An antibody Fv against a phage phosphatase-domain protein

Our target is a protein from an unclassified tailed bacteriophage of the Caudoviricetes, annotated as containing a tyrosine-specific protein phosphatase domain. The site we are looking at combines an aspartate-rich loop and the strand after it, one face of a helix, and some neighboring loops that contain proline.

The target sequence is: MSIVSVKVTRKRKGVIYVPRGVGCAVNPGTNLISIEYNRADNYGIDDGVNVFEIDGFDNPINSRNAELVEWVKACNGENIVVHCEMGMKRSKQVALWIIEHFGYHMMDTIEFQRPGDGNWVRYNRYRSGE

The starting antibody Fv is: VH: EVQLVESGGGLVQPGGSLRLSCAASGYTLSFFPMHWVRQAPGKGLEWVGYNYLSRGKTNYNEKFKGRFTISSDKSKNTAYLQMNSLRAEDTAVYYCSRNGPGRSLDYWGQGTLVTVSS VL: DIQMTQSPSSLSASVGDRVTITCRASQAISSYLAWYQQKPGKAPKLLIYSADKLQTGVPSRFSGSGSGTDFTLTISSLQPEDFATYYCQEGLSYPLTFGQGTKVEIK

HC and LC mark the antibody's heavy and light chains, each numbered sequentially, and residues without either label belong to the target. Every structure and every change in binding here comes from calculation, with nothing measured.

At the start, HC R55 and HC K57 form salt bridges with D41, while HC Y52 hydrogen bonds to the backbone of V49 and V51. HC F31 and HC F32 rest against the helix carrying E70, W71 and A74. In the third heavy-chain loop, HC N99 hydrogen bonds to N50 and HC R103 pairs with D46. The light chain reaches N27, P28 and Q113. We compare each variant with its parent, the best design up to that point.

We begin with HC Y52T, and computed binding stays about the same. Threonine gives up the tyrosine's hydrogen bonds to the V49 and V51 backbone and packs on D47 instead. HC Y50 also settles against D47, and LC T56 gains a hydrogen bond to R12. These gains may offset the loss. We keep the tyrosine.

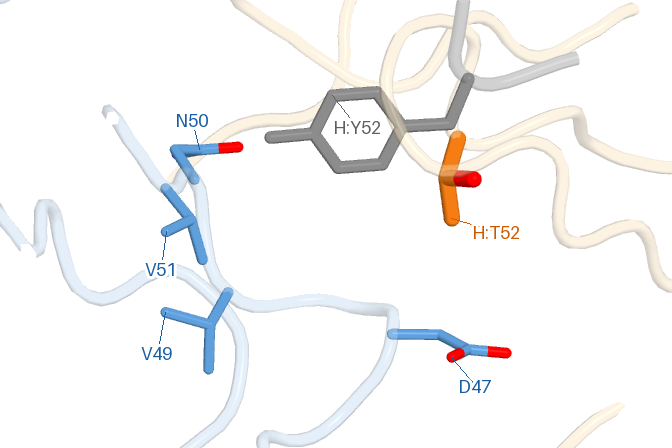
HC Y52T is shown near D47, V49 and V51, with the old side chain gray, the new one orange and target residues blue. Dashes in these pictures mark polar contacts in a single prediction; the discussion ignores those that don't recur across predictions.

LC S30Y is predicted to stabilize the complex. The serine in this first light-chain loop hydrogen bonds to Q113. Tyrosine lies across Q113, P115 and G118 and hydrogen bonds to the P115 backbone. Elsewhere, LC L92 gains packing on P115 and LC T56 bonds to R12, while HC Y50 loses a hydrogen bond to D47. Proline and glycine offer a good surface for an aromatic ring, and covering it probably explains the gain. This variant becomes the parent.

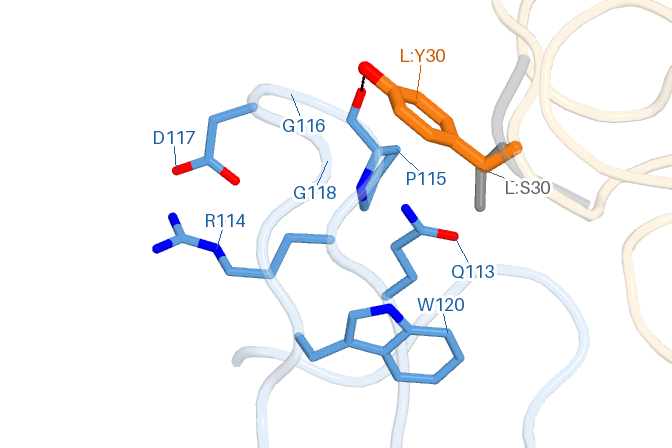
LC S30Y is shown beside Q113, P115 and G118.

With LC Y49Q, the calculation sees little difference. This framework tyrosine packs on E78 and hydrogen bonds to it, whereas glutamine makes no lasting contact. HC P101 also loses its packing on E78. These contacts apparently contribute little in this parent, which we retain.

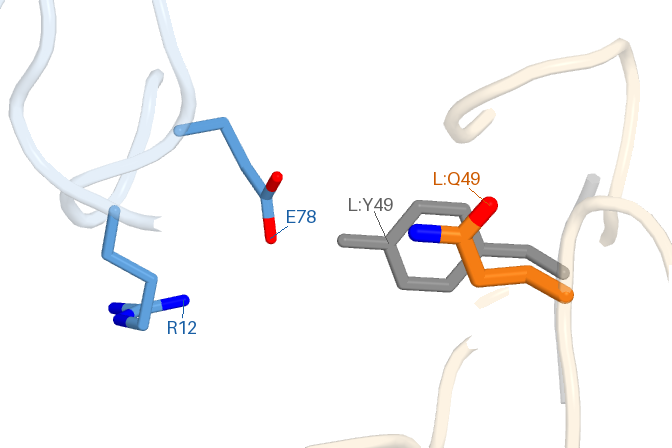
LC Y49Q is shown with R12 and E78.

The variant HC R103N with LC Y30S/K53T is predicted to bind much worse. HC N103 packs on P28 and G29 but lacks the arginine's salt bridge to D46. LC S30 touches W120 in place of the tyrosine's patch around P115, and LC T53 only grazes K11. Although LC D52 gains a salt bridge to K11, HC R55 and HC K57 lose theirs to D41, and HC S54 loses its backbone bond to R39. Undoing the helpful tyrosine plausibly contributes, but we cannot divide the blame among the swaps. None is kept.

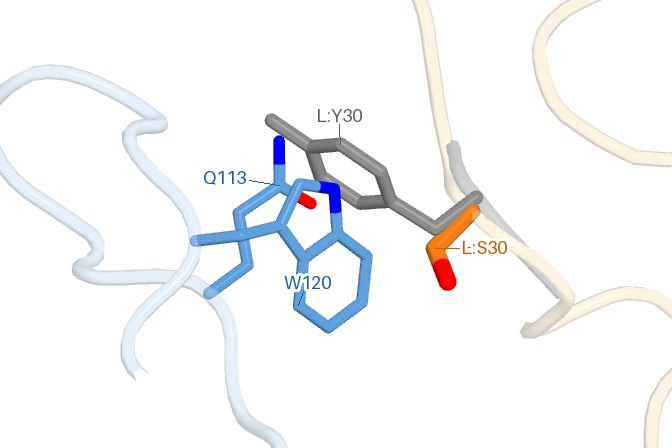
LC Y30S is shown near Q113 and W120, with the old binder laid onto the new pose.

HC T28R raises computed binding. From the first heavy-chain loop, threonine hydrogen bonds to E70, and arginine forms salt bridges with both E67 and E70. These glutamates lie about one helical turn apart, so a long, positively charged side chain seems well matched to them. We carry the arginine forward.

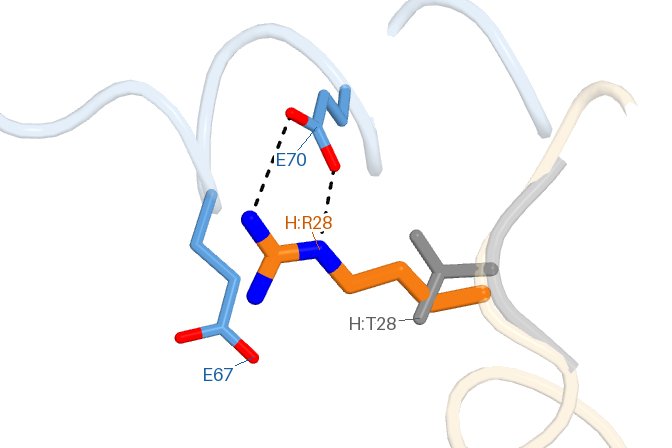
HC T28R is shown next to E67 and E70.

HC F32L is strongly disfavored by the calculation. The phenylalanine packs on N50, A74 and C75, where the strand and helix meet. With leucine, the antibody cannot be placed reliably, so we have no new contacts to read. Leucine is hydrophobic too, which suggests that the ring's size and flat shape matter. The parent stands.

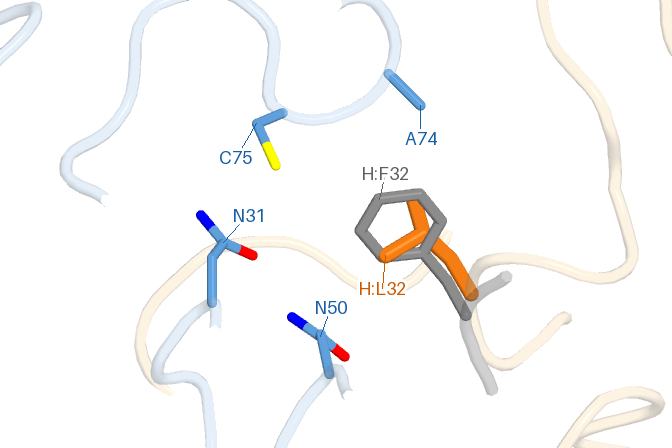
HC F32L is shown among N31, N50, A74 and C75.

For HC Y52H, computed binding goes down. Histidine only brushes D47 and V49, losing the tyrosine's backbone hydrogen bonds, and HC R55 loses its own bond to the V49 backbone. Threonine also gave up the tyrosine's bonds, without an evident penalty, so that loss alone is an incomplete explanation. Perhaps histidine disturbs its neighbor while offering no compensating packing. We discard it.

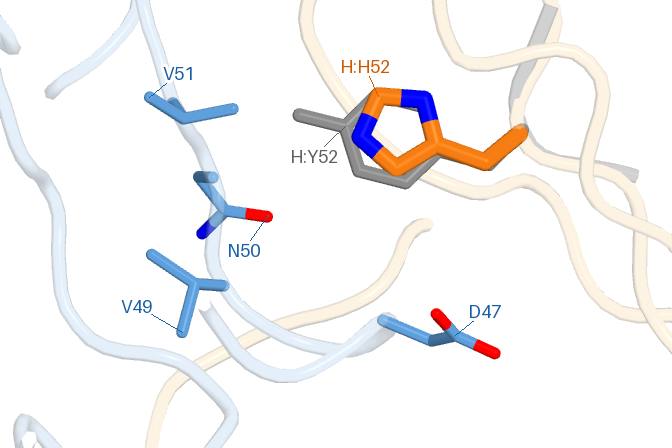
HC Y52H is shown beside D47, V49 and V51.

HC F32Y is predicted to destabilize the complex severely. The phenylalanine's packing on N50, A74 and C75 gives way to a model with no dependable binding position. Tyrosine adds only a hydroxyl, which may find neither room nor a hydrogen-bond partner here. Taken with the leucine result, this suggests a close fit around phenylalanine, and we leave it in place.

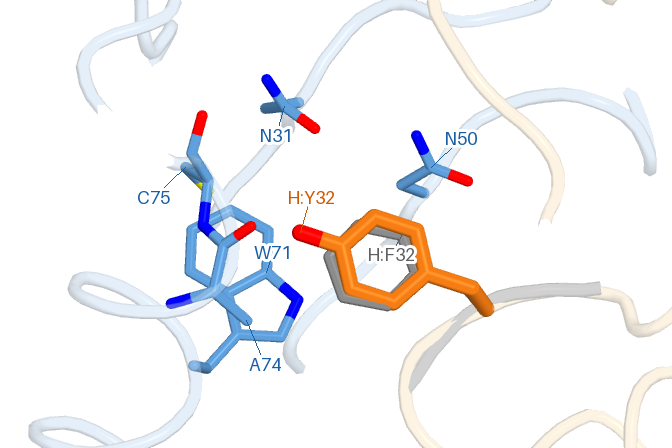
HC F32Y is shown with N50, W71, A74 and C75.

Combining HC F31P/Y52D with LC Y32V sends computed binding sharply down. In the parent, HC F31 packs on E67, E70 and W71, HC Y52 bonds to the target backbone, and LC Y32 contacts N27 and P115. With all those rings removed, the placement becomes uncertain. Proline may distort its loop, and aspartate may be repelled near D47, but neither effect is isolated. The parent is unchanged.

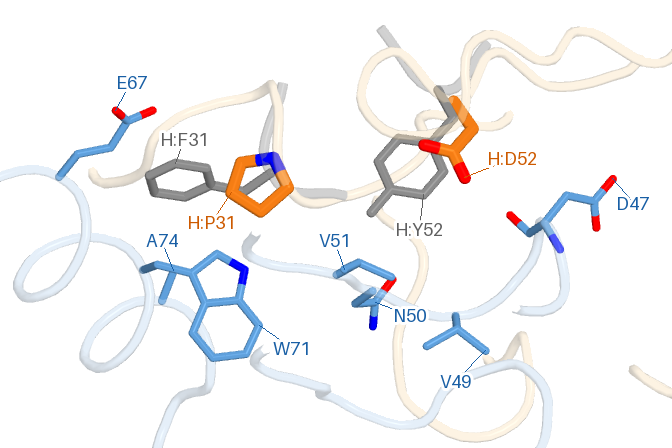
HC F31P/Y52D is shown near D47, V49, V51, E67 and W71, with the variant laid onto the earlier design's pose.

HC F31Y/R103K with LC Y49W is also predicted to bind far worse. HC Y31 keeps the packing on W71, adds F52 and hydrogen bonds to E67, yet HC R28 loses its salt bridges to E67 and E70. HC K103 stays on P28 without pairing with D46, and LC W49 trades the tyrosine's bond to E78 for packing on R10. HC F32 shifts as well, leaving C75 and touching W71. Swaps that look conservative can together rearrange an interface, and we cannot say which is responsible. We set them aside.

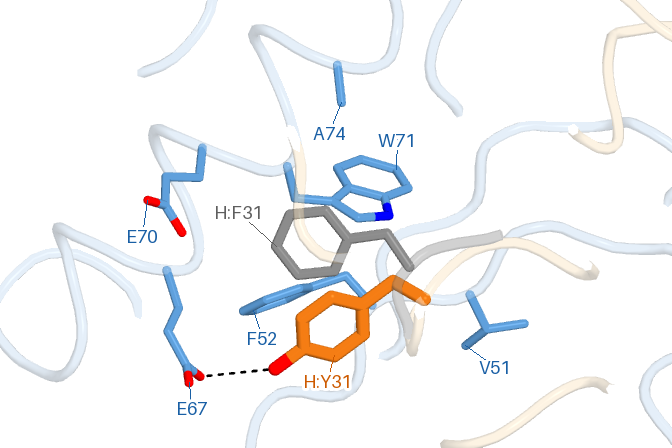
HC F31Y is shown with F52, E67, E70 and W71.

The calculation heavily disfavors HC G100D. This glycine in the third heavy-chain loop hardly touches G29, yet with aspartate no trustworthy complex emerges. The contacts do not explain that. The loop may need glycine's flexibility or small size, or the new charge may be unwelcome near E78. Glycine stays.

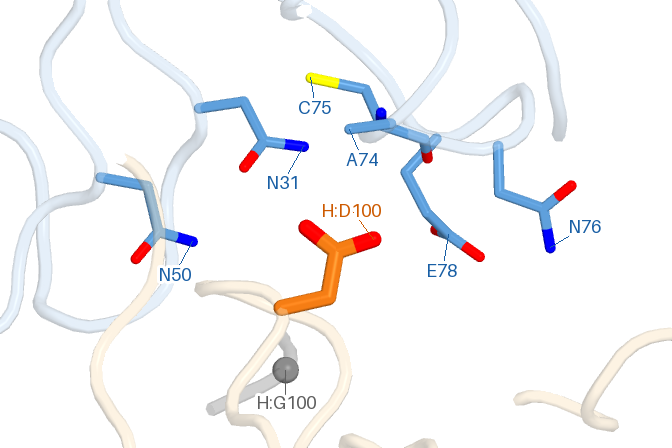
HC G100D is shown near N31, N50, C75 and E78, with the variant laid onto the earlier design's pose.

HC N99K produces a large drop in computed binding. Asparagine hydrogen bonds to N50, while the lysine variant has no well-defined placement. A positive charge might seem suitable near an acidic loop, but this position probably needs a short, neutral amide that can both donate and accept hydrogen bonds. We keep asparagine.

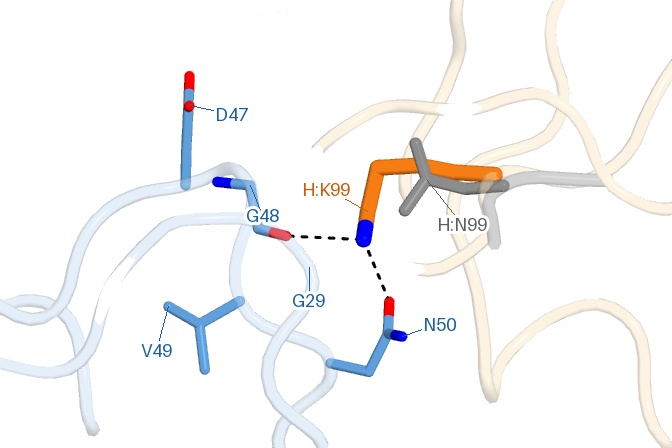
HC N99K is shown beside D47, G48, V49 and N50.

HC Y50F/P101I/R103I is favored by the calculation. HC Y50 hydrogen bonds to D47 in this parent, and phenylalanine only skims that residue. HC I101 packs on E78, which the proline scarcely reached. HC I103 keeps the packing on P28 and gives up the salt bridge to D46. Between the isoleucines, HC G102 gains a backbone-to-backbone hydrogen bond with G29. The loop may now sit more snugly, though no single swap can take the credit. Notice that losing the D46 salt bridge is compatible with a predicted gain, so it is unlikely by itself to explain the earlier declines. This is our new parent.

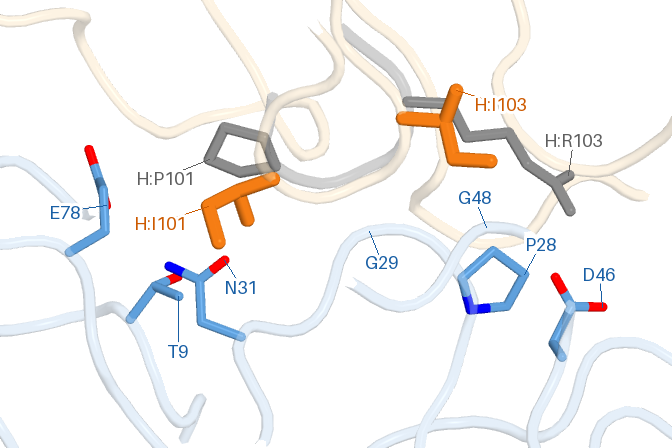
HC P101I/R103I is shown with P28, G29, D46 and E78.

HC I101V leaves predicted binding essentially level. Valine packs on E78 as isoleucine does, although the bond between HC G102 and G29 disappears. Either branched side chain appears to serve, and that backbone bond seems not to be decisive. We stay with isoleucine.

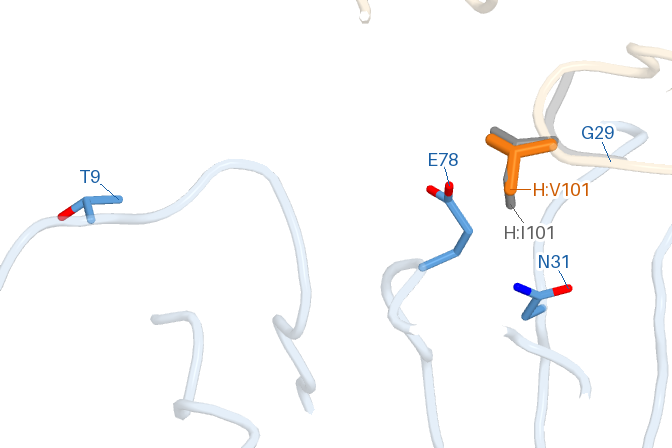
HC I101V is shown near G29 and E78.

LC K53Y is predicted to bind about as well as its parent. The lysine in the second light-chain loop has no persistent contact, whereas tyrosine packs on R10 and hydrogen bonds to it. Meanwhile LC Y30 loses a hydrogen bond that it makes to the G118 backbone in this parent. The changes may cancel, and we do not take the swap.

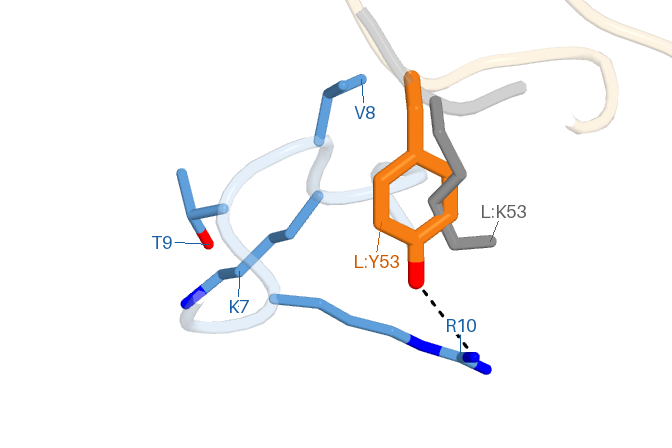
LC K53Y is shown beside T9 and R10.

The best design overall therefore carries HC T28R/Y50F/P101I/R103I and LC S30Y. It is predicted to bind far better than the starting antibody, and its interface is modelled with confidence.

Its sequence is: VH: EVQLVESGGGLVQPGGSLRLSCAASGYRLSFFPMHWVRQAPGKGLEWVGFNYLSRGKTNYNEKFKGRFTISSDKSKNTAYLQMNSLRAEDTAVYYCSRNGIGISLDYWGQGTLVTVSS VL: DIQMTQSPSSLSASVGDRVTITCRASQAIYSYLAWYQQKPGKAPKLLIYSADKLQTGVPSRFSGSGSGTDFTLTISSLQPEDFATYYCQEGLSYPLTFGQGTKVEIK

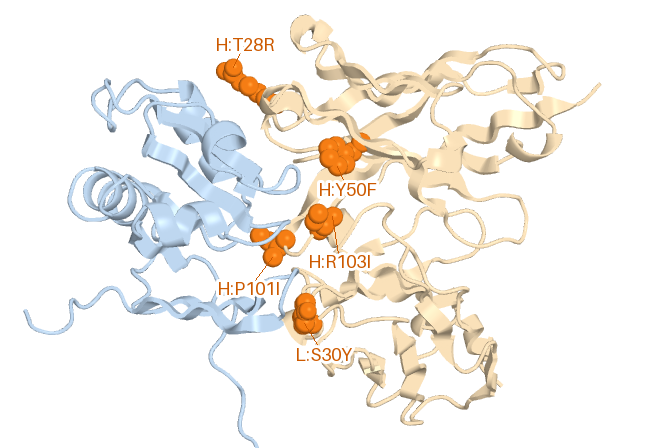
The final complex is shown with the target pale blue, the binder pale orange and the side chains that differ from the start as orange spheres.

So what does this target want from a binder? The predictions favor a closely fitting center, with phenylalanine at HC 32 against N50, A74 and C75, asparagine at HC 99 bonding to N50 and the G48 backbone, and glycine at HC 100. Around it, they favor arginine at HC 28 facing E70 and tyrosine at LC 30 covering Q113, P115 and G118. Branched hydrophobic residues at HC 101 and HC 103 suit E78 and P28, although their predicted benefit appears only as a set with HC F50.

The model also keeps HC R55 and HC K57 on D41, HC F31 on the helix and LC Y32 on N27, though no variant tests these alone. HC 52 accepts tyrosine or threonine, and the single swaps at LC 49 and LC 53 make little computed difference. The calculations argue against histidine at HC 52 and, much more strongly, against leucine or tyrosine at HC 32, lysine at HC 99 and aspartate at HC 100.